Swapping side chains on a nanobody against a DUF1330 protein

The target was a DUF1330 domain-containing protein from Actinomycetes.

Target sequence: MTVRLCALLWPHDGKDTELRRYEDAVLPLLTEHGGTLVARETVTRTSPDDPLEIHVLEFRDQAGLDGYLTDPRRLALEDDRVRAIARSQVLRLRA

Starting nanobody: QVQLQESGGGLVQAGGSLRLSCAASGNTDSLDLMGWYRQAPGKEREFVAAIAYLGSSSYADSVKGRFTISRDNAKNTVYLQMNSLKPEDTAVYYCASDIGSYWGQGTQVTVSS

A model of the two together, with the target as the first chain:
């Protein structure tokens, strides 16, 4: 069962570069888990309520998403993620 | 719109065990990743363990072999079994979901020598 997601990412104040660096490091891992980066957009933020980045991801199945989320290489960067990303929101999308 | 409630913290002697629980409520339709973080006084919050929806899990090096994360999807609850506790494990432990979008208020774990 294909899994489609939209992720919205807000950086901590002054941490735009760190957010992008973290995502640059982890997004390539998607393909090893049957995932595809369908879109990666940078928002021209006009308020703190706007996210910095929007990602659309697709995985062949839930096991792929699980594997990506718990990949040791991704989790090795978890402290960097917490320092850079103040808020995230993940929405399931209809296939 | 998810609320997380931690429980199970307390005071324990070195070498002892504790089991933390985190119950999620509200709009729980998409809790793909749940995890535990901790923060000791004067230190940054650090990753402890995470578990994905189908049970795949990962751990910080400092807790591997001593801590076990598990989840009960029917109850929307995540557990952290902490064995062989050390004074260095003393911290406020926070439950988090959706890659840190929702945080609990924390539960204190104090390990005395």
């Amino acid at each position: 069962m294909t899994v489609r997601l939209c992720a919205l990412l807000w950086p901590h104040d002054g941490k735009d570069t760190e957010l992008r660096r973290y995502e640059d490091a982890v997004l390539p891992l998607l393909t090893e888990h049957g995932g595809t980066l369908v879109a990666r957009e940078t928002v021209t933020r006009t308020s703190p309520d706007d996210p910095l980045e929007i990602h659309v991801l697709e995985f062949r199945d839930q096991a792929g998403l699980d594997g990506y989320l718990t990949d040791p290489r991704r989790l090795a960067l978890e402290d960097d993620r917490v320092r850079a990303i103040a808020r995230s929101q993940v929405l399931r999308l209809r296939a | 719109q998810v609320q997380l409630q931690e429980s199970g913290g307390g005071l324990v002697q070195a070498g002892g065990s504790l089991r933390l629980s985190c119950a999620a409520s509200g709009n729980t339709d998409s809790l793909d990743l749940m995890g535990w973080y901790r923060q000791a006084p004067g230190k940054e919050r650090e990753f402890v363990a995470a578990i994905a929806y189908l049970g795949s899990s990962s751990y910080a090096d400092s807790v591997k072999g001593r801590f076990t994360i598990s989840r009960d999807n029917a109850k929307n609850t995540v557990y952290l079994q902490m064995n062989s506790l050390k004074p260095e494990d003393t911290a406020v432990y926070y439950c988090a979901s959706d890659i840190g979008s929702y945080w609990g208020q924390g539960t204190q774990v104090t390990v005395s020598s």

Every structure and every effect on binding described here came from computation, not from experiment.

Design 1. In the starting nanobody, the first parent, the swaps were serine 56 to asparagine and isoleucine 99 to glutamate. Ser56, in CDR2, had hydrogen-bonded to target Thr70; Ile99, in CDR3, had rested against target Arg81 and made backbone hydrogen bonds to Arg81 and Ser88. The design ranked about level, and the parent stayed. Asn56 merely touched Thr70, while Glu99 formed salt bridges with target Arg74 and Arg81. Repulsion from target Glu78 and the lost hydrogen bonds may have cancelled that gain.

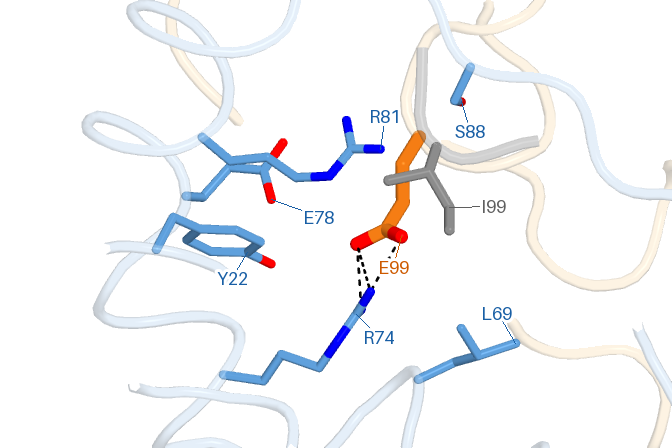
Isoleucine 99 (gray) to glutamate (orange), with target residues including Arg74, Glu78 and Arg81 in blue. The close-ups each come from a single predicted structure, whose polar contacts are dashed; some don't hold up in repeat predictions, and the text doesn't count them.

Design 2. Next came tyrosine 53 to arginine in CDR2 and glycine 100 to asparagine in CDR3. Tyr53 had touched target Gln62 and bonded through its backbone to Asp66, while Gly100 had only grazed target Arg81. This design was predicted to bind more tightly and became the parent. Arg53 kept both contacts, despite sitting near the like charge of target Arg92. Asn100 added a hydrogen bond to Arg81, a plausible source of the gain, though neither swap was tested alone.

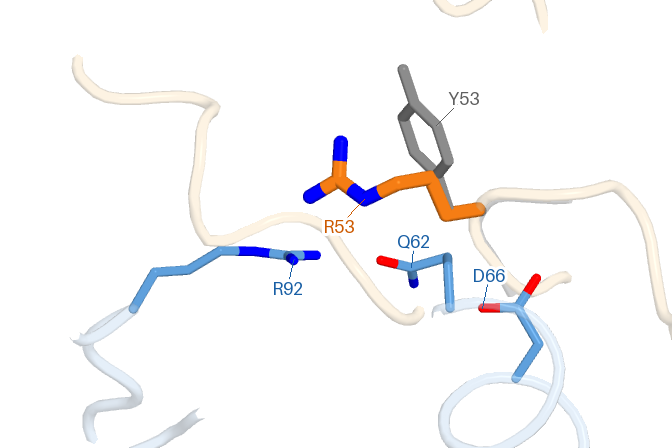
Tyrosine 53 to arginine, with target Gln62, Asp66 and Arg92.

Design 3. Leucine 54 to valine was paired with serine 101 to glycine. Leu54, in CDR2, had lain against target Gln62, Ala63 and Asp66, with a backbone bond to Asp66; Ser101, in CDR3, had hydrogen-bonded to target Ser88. The modelled interaction got much weaker. Val54 retained only packing against Asp66, Gly101 hardly reached Ser88, and binder Arg53 lost its backbone bond. The smaller residues probably loosened both loops.

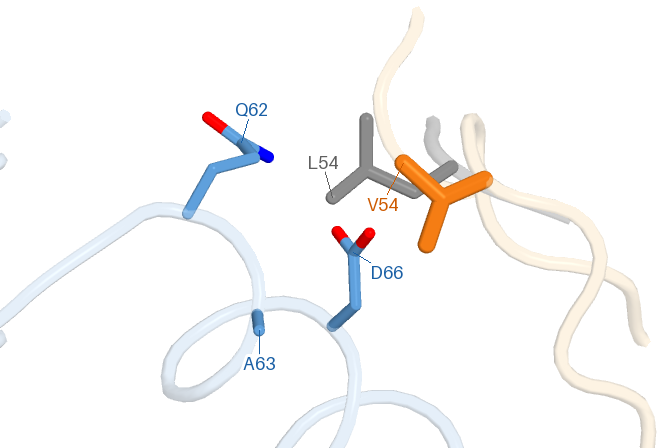
Leucine 54 to valine, with target Gln62, Ala63 and Asp66.

Design 4. The swaps were alanine 52 to glycine, where CDR2 had touched target Asp66, and serine 101 to aspartate, where CDR3 had bonded to target Ser88. The design ranked far lower. No reliable arrangement of the complex emerged, so there were no contacts to explain the drop.

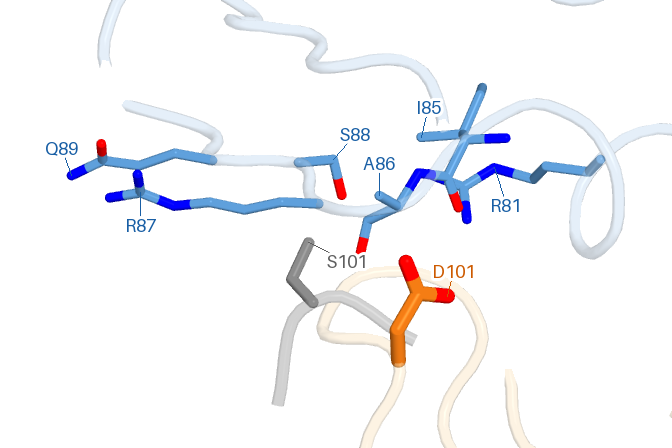
Serine 101 to aspartate, with target Arg87, Ser88 and Gln89.

Design 5. Leucine 33 to tryptophan in CDR1 came with serine 58 to tyrosine in CDR2. Leu33 had sat against target Leu69, and Ser58 had brushed target Thr70 and Leu75. This was expected to be a much weaker binder. Yet Trp33 still touched Leu69 and bonded to its backbone, and Tyr58 reached target Pro72 and Leu75. These added contacts did not explain the loss, although the bulky rings may have fitted poorly.

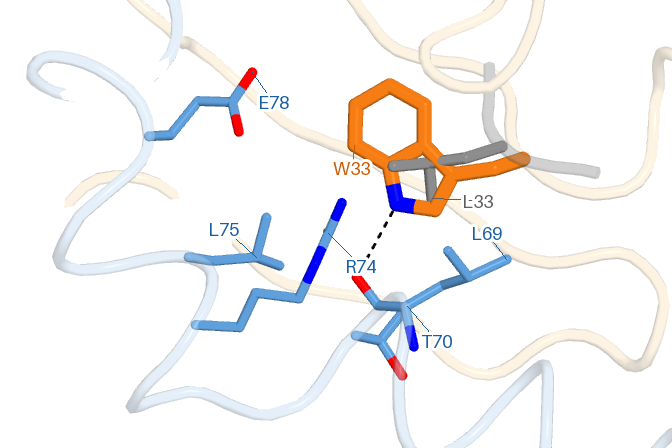
Leucine 33 to tryptophan, with target Leu69, Thr70 and Leu75.

Design 6. This one changed leucine 54 to tyrosine and isoleucine 99 to leucine. Leu54 had spanned target Gln62, Ala63 and Asp66, and Ile99 had engaged target Arg81. Predicted binding was weaker. Leu99 found the target's hydrophobic Leu69 and Val90, but Tyr54 packed only against Gln62, and binder Arg53 lost its bond to Asp66. The losses in CDR2 probably outweighed any benefit in CDR3.

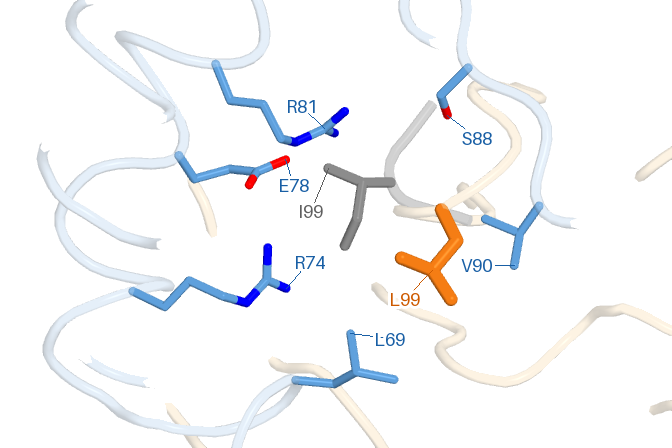
Isoleucine 99 to leucine, with target Leu69, Arg81, Ser88 and Val90.

Design 7. Leucine 33 to threonine and leucine 54 to histidine replaced the side chains lying on target Leu69 and on the helix around target Ala63. The design ranked far below the parent and could not be placed on the target with confidence. Making both hydrophobic positions more polar may have removed too much packing.

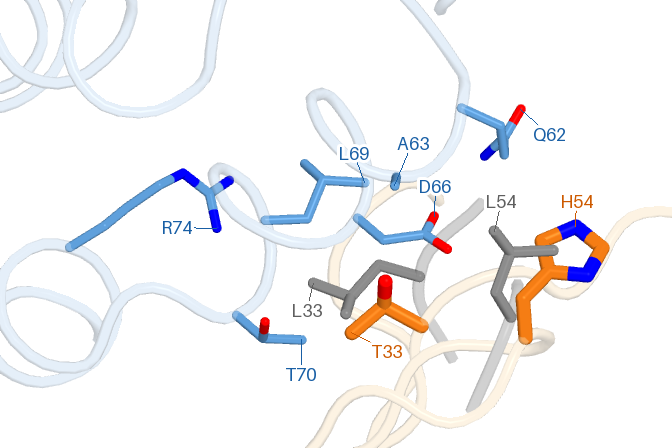
Leucine 54 to histidine and leucine 33 to threonine, with target Gln62, Ala63, Asp66 and Leu69.

Design 8. Leucine 54 to histidine returned alongside isoleucine 99 to glutamate, altering the residues that had met the target's Ala63 region and Arg81. The design was predicted to bind much more weakly. His54 gained a hydrogen bond to target Asp66 and Glu99 a salt bridge to target Arg74. However, their packing against Ala63, Asp66 and Arg81 disappeared, and binder Arg53 let go of target Gln62 and Asp66. Polar bonds apparently did not compensate for a close fit.

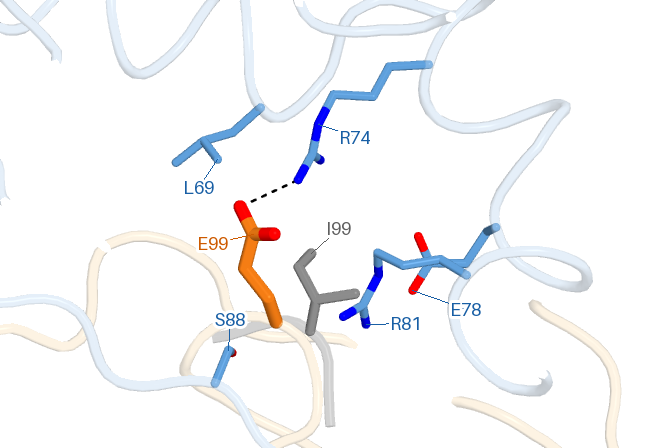
Isoleucine 99 to glutamate, with target Arg74, Glu78 and Arg81.

Design 9. Here the swaps were leucine 33 to phenylalanine and leucine 54 to valine. The first leucine had touched target Leu69, the second target Gln62, Ala63 and Asp66. The modelled interaction weakened sharply. Phe33 reached target Leu75 as well as Leu69, but Val54 touched only Asp66, and binder Arg53 lost its hold. As in design 3, valine seemed too short, though the ring at 33 could also have contributed.

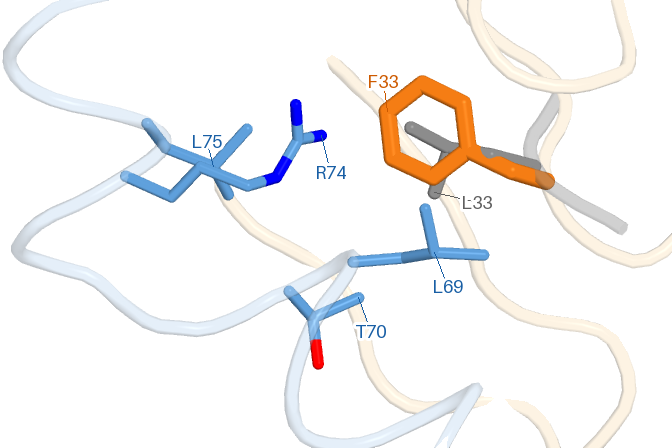
Leucine 33 to phenylalanine, with target Leu69 and Leu75.

Design 10. Within CDR3, aspartate 98 to tyrosine accompanied isoleucine 99 to leucine. Asp98 had only skimmed target Arg81, Ser88 and Val90, while Ile99 had leaned on Arg81. The ranking was essentially unchanged, and the parent was kept. Tyr98 met target Glu78, and Leu99 settled against target Leu69 and Val90, with backbone bonds to Ser88 and Gln89. Why these contacts brought no advantage was unclear.

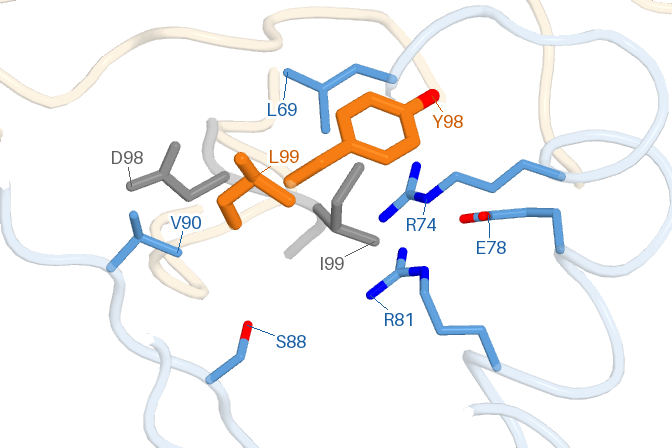
Isoleucine 99 to leucine and aspartate 98 to tyrosine, with the old binder overlaid on the new pose beside target Leu69, Glu78 and Val90.

Design 11. Serine 30 to phenylalanine changed a CDR1 residue with no consistent target contact, and leucine 54 to tyrosine changed the one covering target Gln62, Ala63 and Asp66. The design ranked lower. Phe30 reached target Arg92, but Tyr54 no longer packed against Ala63 or Asp66, and binder Arg53 disengaged from Gln62 and Asp66. The added CDR1 contact apparently could not offset this.

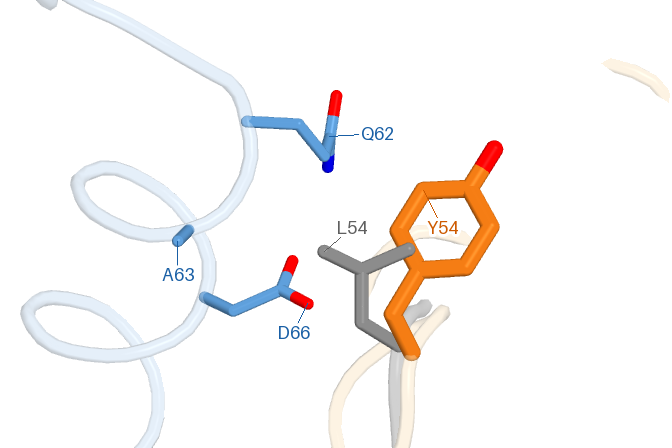
Leucine 54 to tyrosine, with target Gln62, Ala63 and Asp66.

Design 12. Arginine 53 to histidine was combined with leucine 54 to phenylalanine. Both old residues had contacted target Gln62 and Asp66, and Leu54 also Ala63. The result was expected to be a weaker binder. His53 preserved its contacts without the charge conflict with target Arg92, whereas Phe54 kept its backbone bond but packed only against Gln62. A flat ring seemed to suit this helix less well than branched leucine.

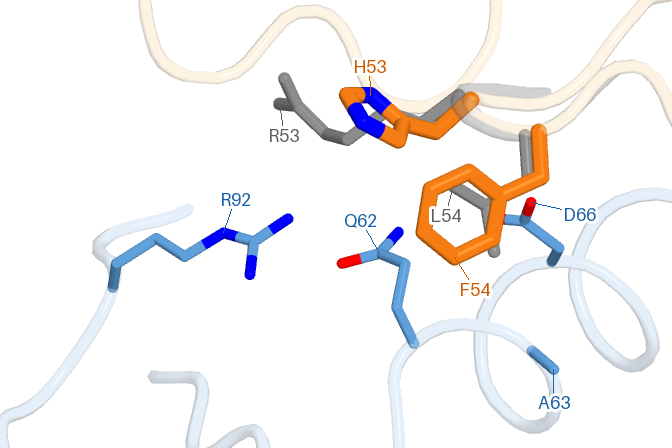
Leucine 54 to phenylalanine and arginine 53 to histidine, with target Gln62, Ala63, Asp66 and Arg92.

Design 13. Leucine 54 to tyrosine and isoleucine 99 to tyrosine put rings where aliphatic chains had met the target's Ala63 region and Arg81. The design was predicted to bind more weakly. Tyr99 reached target Leu69 and Val90, but Tyr54 left Ala63, and binder Asp32 and Arg53 both lost contacts with target Gln62. The disturbance around position 54 was again a likely cause.

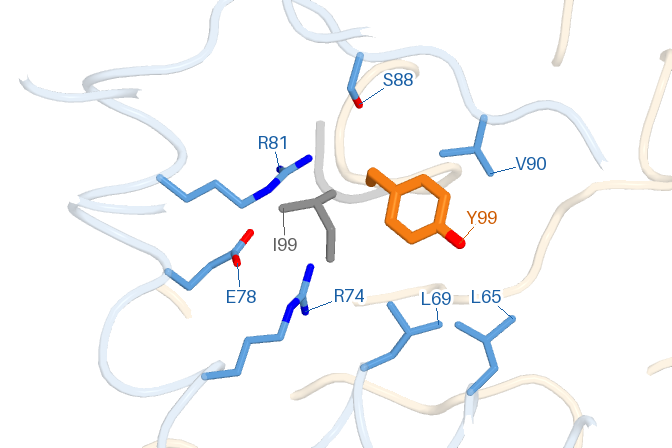
Isoleucine 99 to tyrosine, with target Leu69, Arg81 and Val90.

Design 14. The swaps were aspartate 98 to methionine and isoleucine 99 to leucine. In the parent, still design 2, Asp98 had made only glancing contacts and Ile99 had rested on target Arg81. The modelled interaction got much stronger, and this became the parent. Met98 lay against target Glu78 with a backbone bond to Arg81; Leu99 covered target Leu69 and Val90 with a backbone bond to Ser88. Binder Tyr37, Phe47 and Ala50 gained contacts with target Val82, Asp79 and Leu75, respectively. Only position 98 differed from design 10, so methionine outperformed tyrosine alongside Leu99, perhaps because its flexible chain let the whole surface settle.

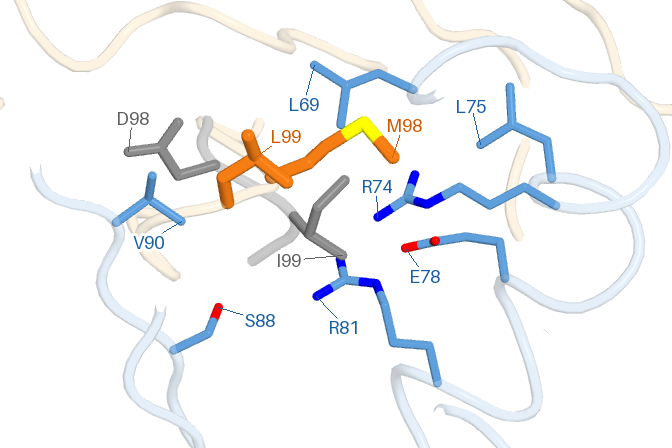
Isoleucine 99 to leucine and aspartate 98 to methionine, with the old binder overlaid on the new pose beside target Leu69, Glu78, Arg81 and Val90.

Design 15. Aspartate 32 to glutamate came with serine 58 to glycine. Asp32, in CDR1, had hydrogen-bonded to target Gln62 and formed a salt bridge with Arg92; Ser58 had been resting against target Thr70. The design was predicted to bind more tightly, and both swaps were carried forward. Glu32 kept both interactions despite approaching the like charge of target Asp66, Gly58 grazed target Leu75, and binder Tyr37 gained a hydrogen bond to target Arg81. Longer reach at 32 or extra room at 58 might have helped.

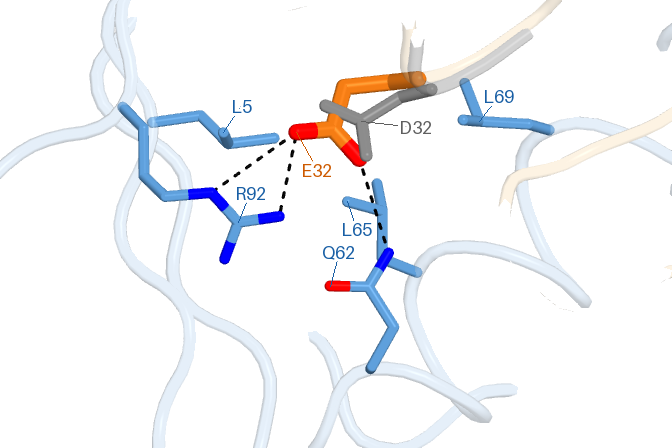
Aspartate 32 to glutamate, with target Gln62, Leu65 and Arg92.

Design 16. Serine 56 to threonine and serine 57 to threonine added methyl groups to CDR2. Ser56 had touched target Asp66 and Thr70, while Ser57 had scarcely met Thr70. Predicted binding stayed about the same, and the parent remained. Thr56 touched only Thr70, Thr57 stayed peripheral, and binder Ala50 lost contact with target Leu75. This edge of the interface seemed tolerant of small changes.

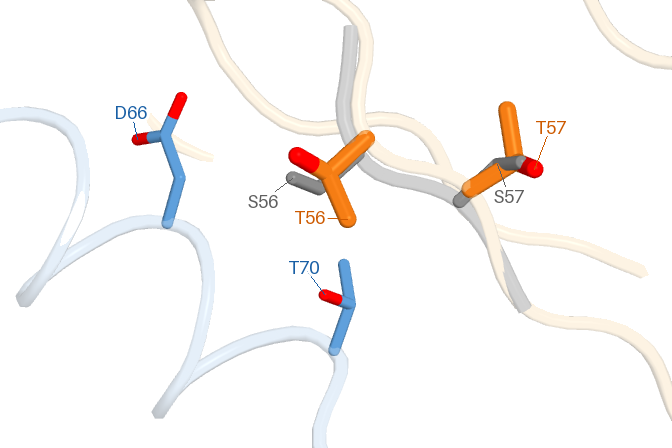
Serine 56 to threonine and serine 57 to threonine, with target Asp66 and Thr70.

Design 17. Methionine 98 to tyrosine was paired with asparagine 100 to glutamine. Met98 had engaged target Glu78 and Arg81, and Asn100 in this parent had bonded to the backbone of target Val90. The design ranked lower. Both new residues made only faint contact, and binder Tyr37 and Ala50 lost their links to target Arg81 and Leu75. The larger side chains probably unseated CDR3, though their effects could not be separated.

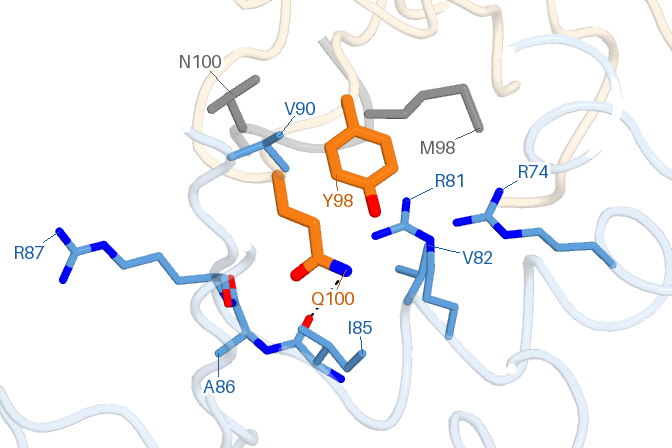
Methionine 98 to tyrosine and asparagine 100 to glutamine, with target Arg81, Arg87 and Val90.

The best overall was design 15, which carried Glu32, Arg53, Gly58, Met98, Leu99 and Asn100. Its interface was confidently modelled, and it was predicted to bind far more tightly than the starting nanobody.

Final sequence: QVQLQESGGGLVQAGGSLRLSCAASGNTDSLELMGWYRQAPGKEREFVAAIARLGSSGYADSVKGRFTISRDNAKNTVYLQMNSLKPEDTAVYYCASMLNSYWGQGTQVTVSS

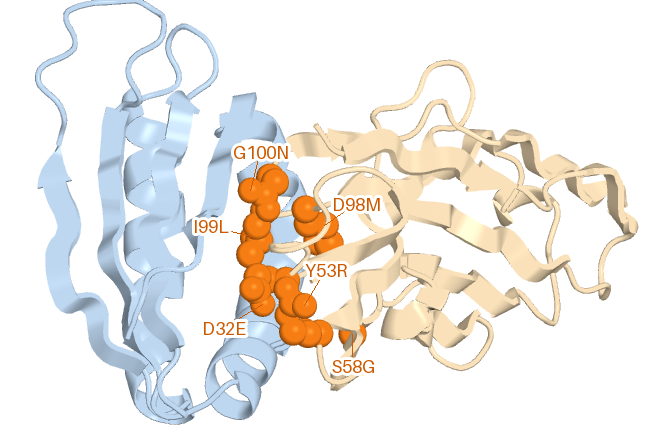
The final complex, with the target pale blue, the binder pale orange and the side chains changed from the start as orange spheres.

The predictions favored aliphatic side chains of moderate size at the heart of the interface: binder Leu54 across target Gln62, Ala63 and Asp66, Leu33 on target Leu69, and Met98 together with Leu99 against target Glu78, Leu69 and Val90. Around these they favored polar partners, with an acid at 32 for target Arg92, asparagine at 100 for the target's Val90 backbone, and serine at 101 for target Ser88. The best design also kept small residues at 52 and 58, backbone bonds from 53 and 54 to target Asp66, and framework Tyr37, Glu44 and Phe47, never swapped, along the target from Leu75 to Arg83.

Because the swaps came in pairs, the cautions were inferences. The most consistent was to avoid replacing binder Leu54, since every design that did so ranked lower. The predictions also disfavored designs with rings or threonine at 33, designs without Ser101, and those that gave up close packing for extra polar bonds.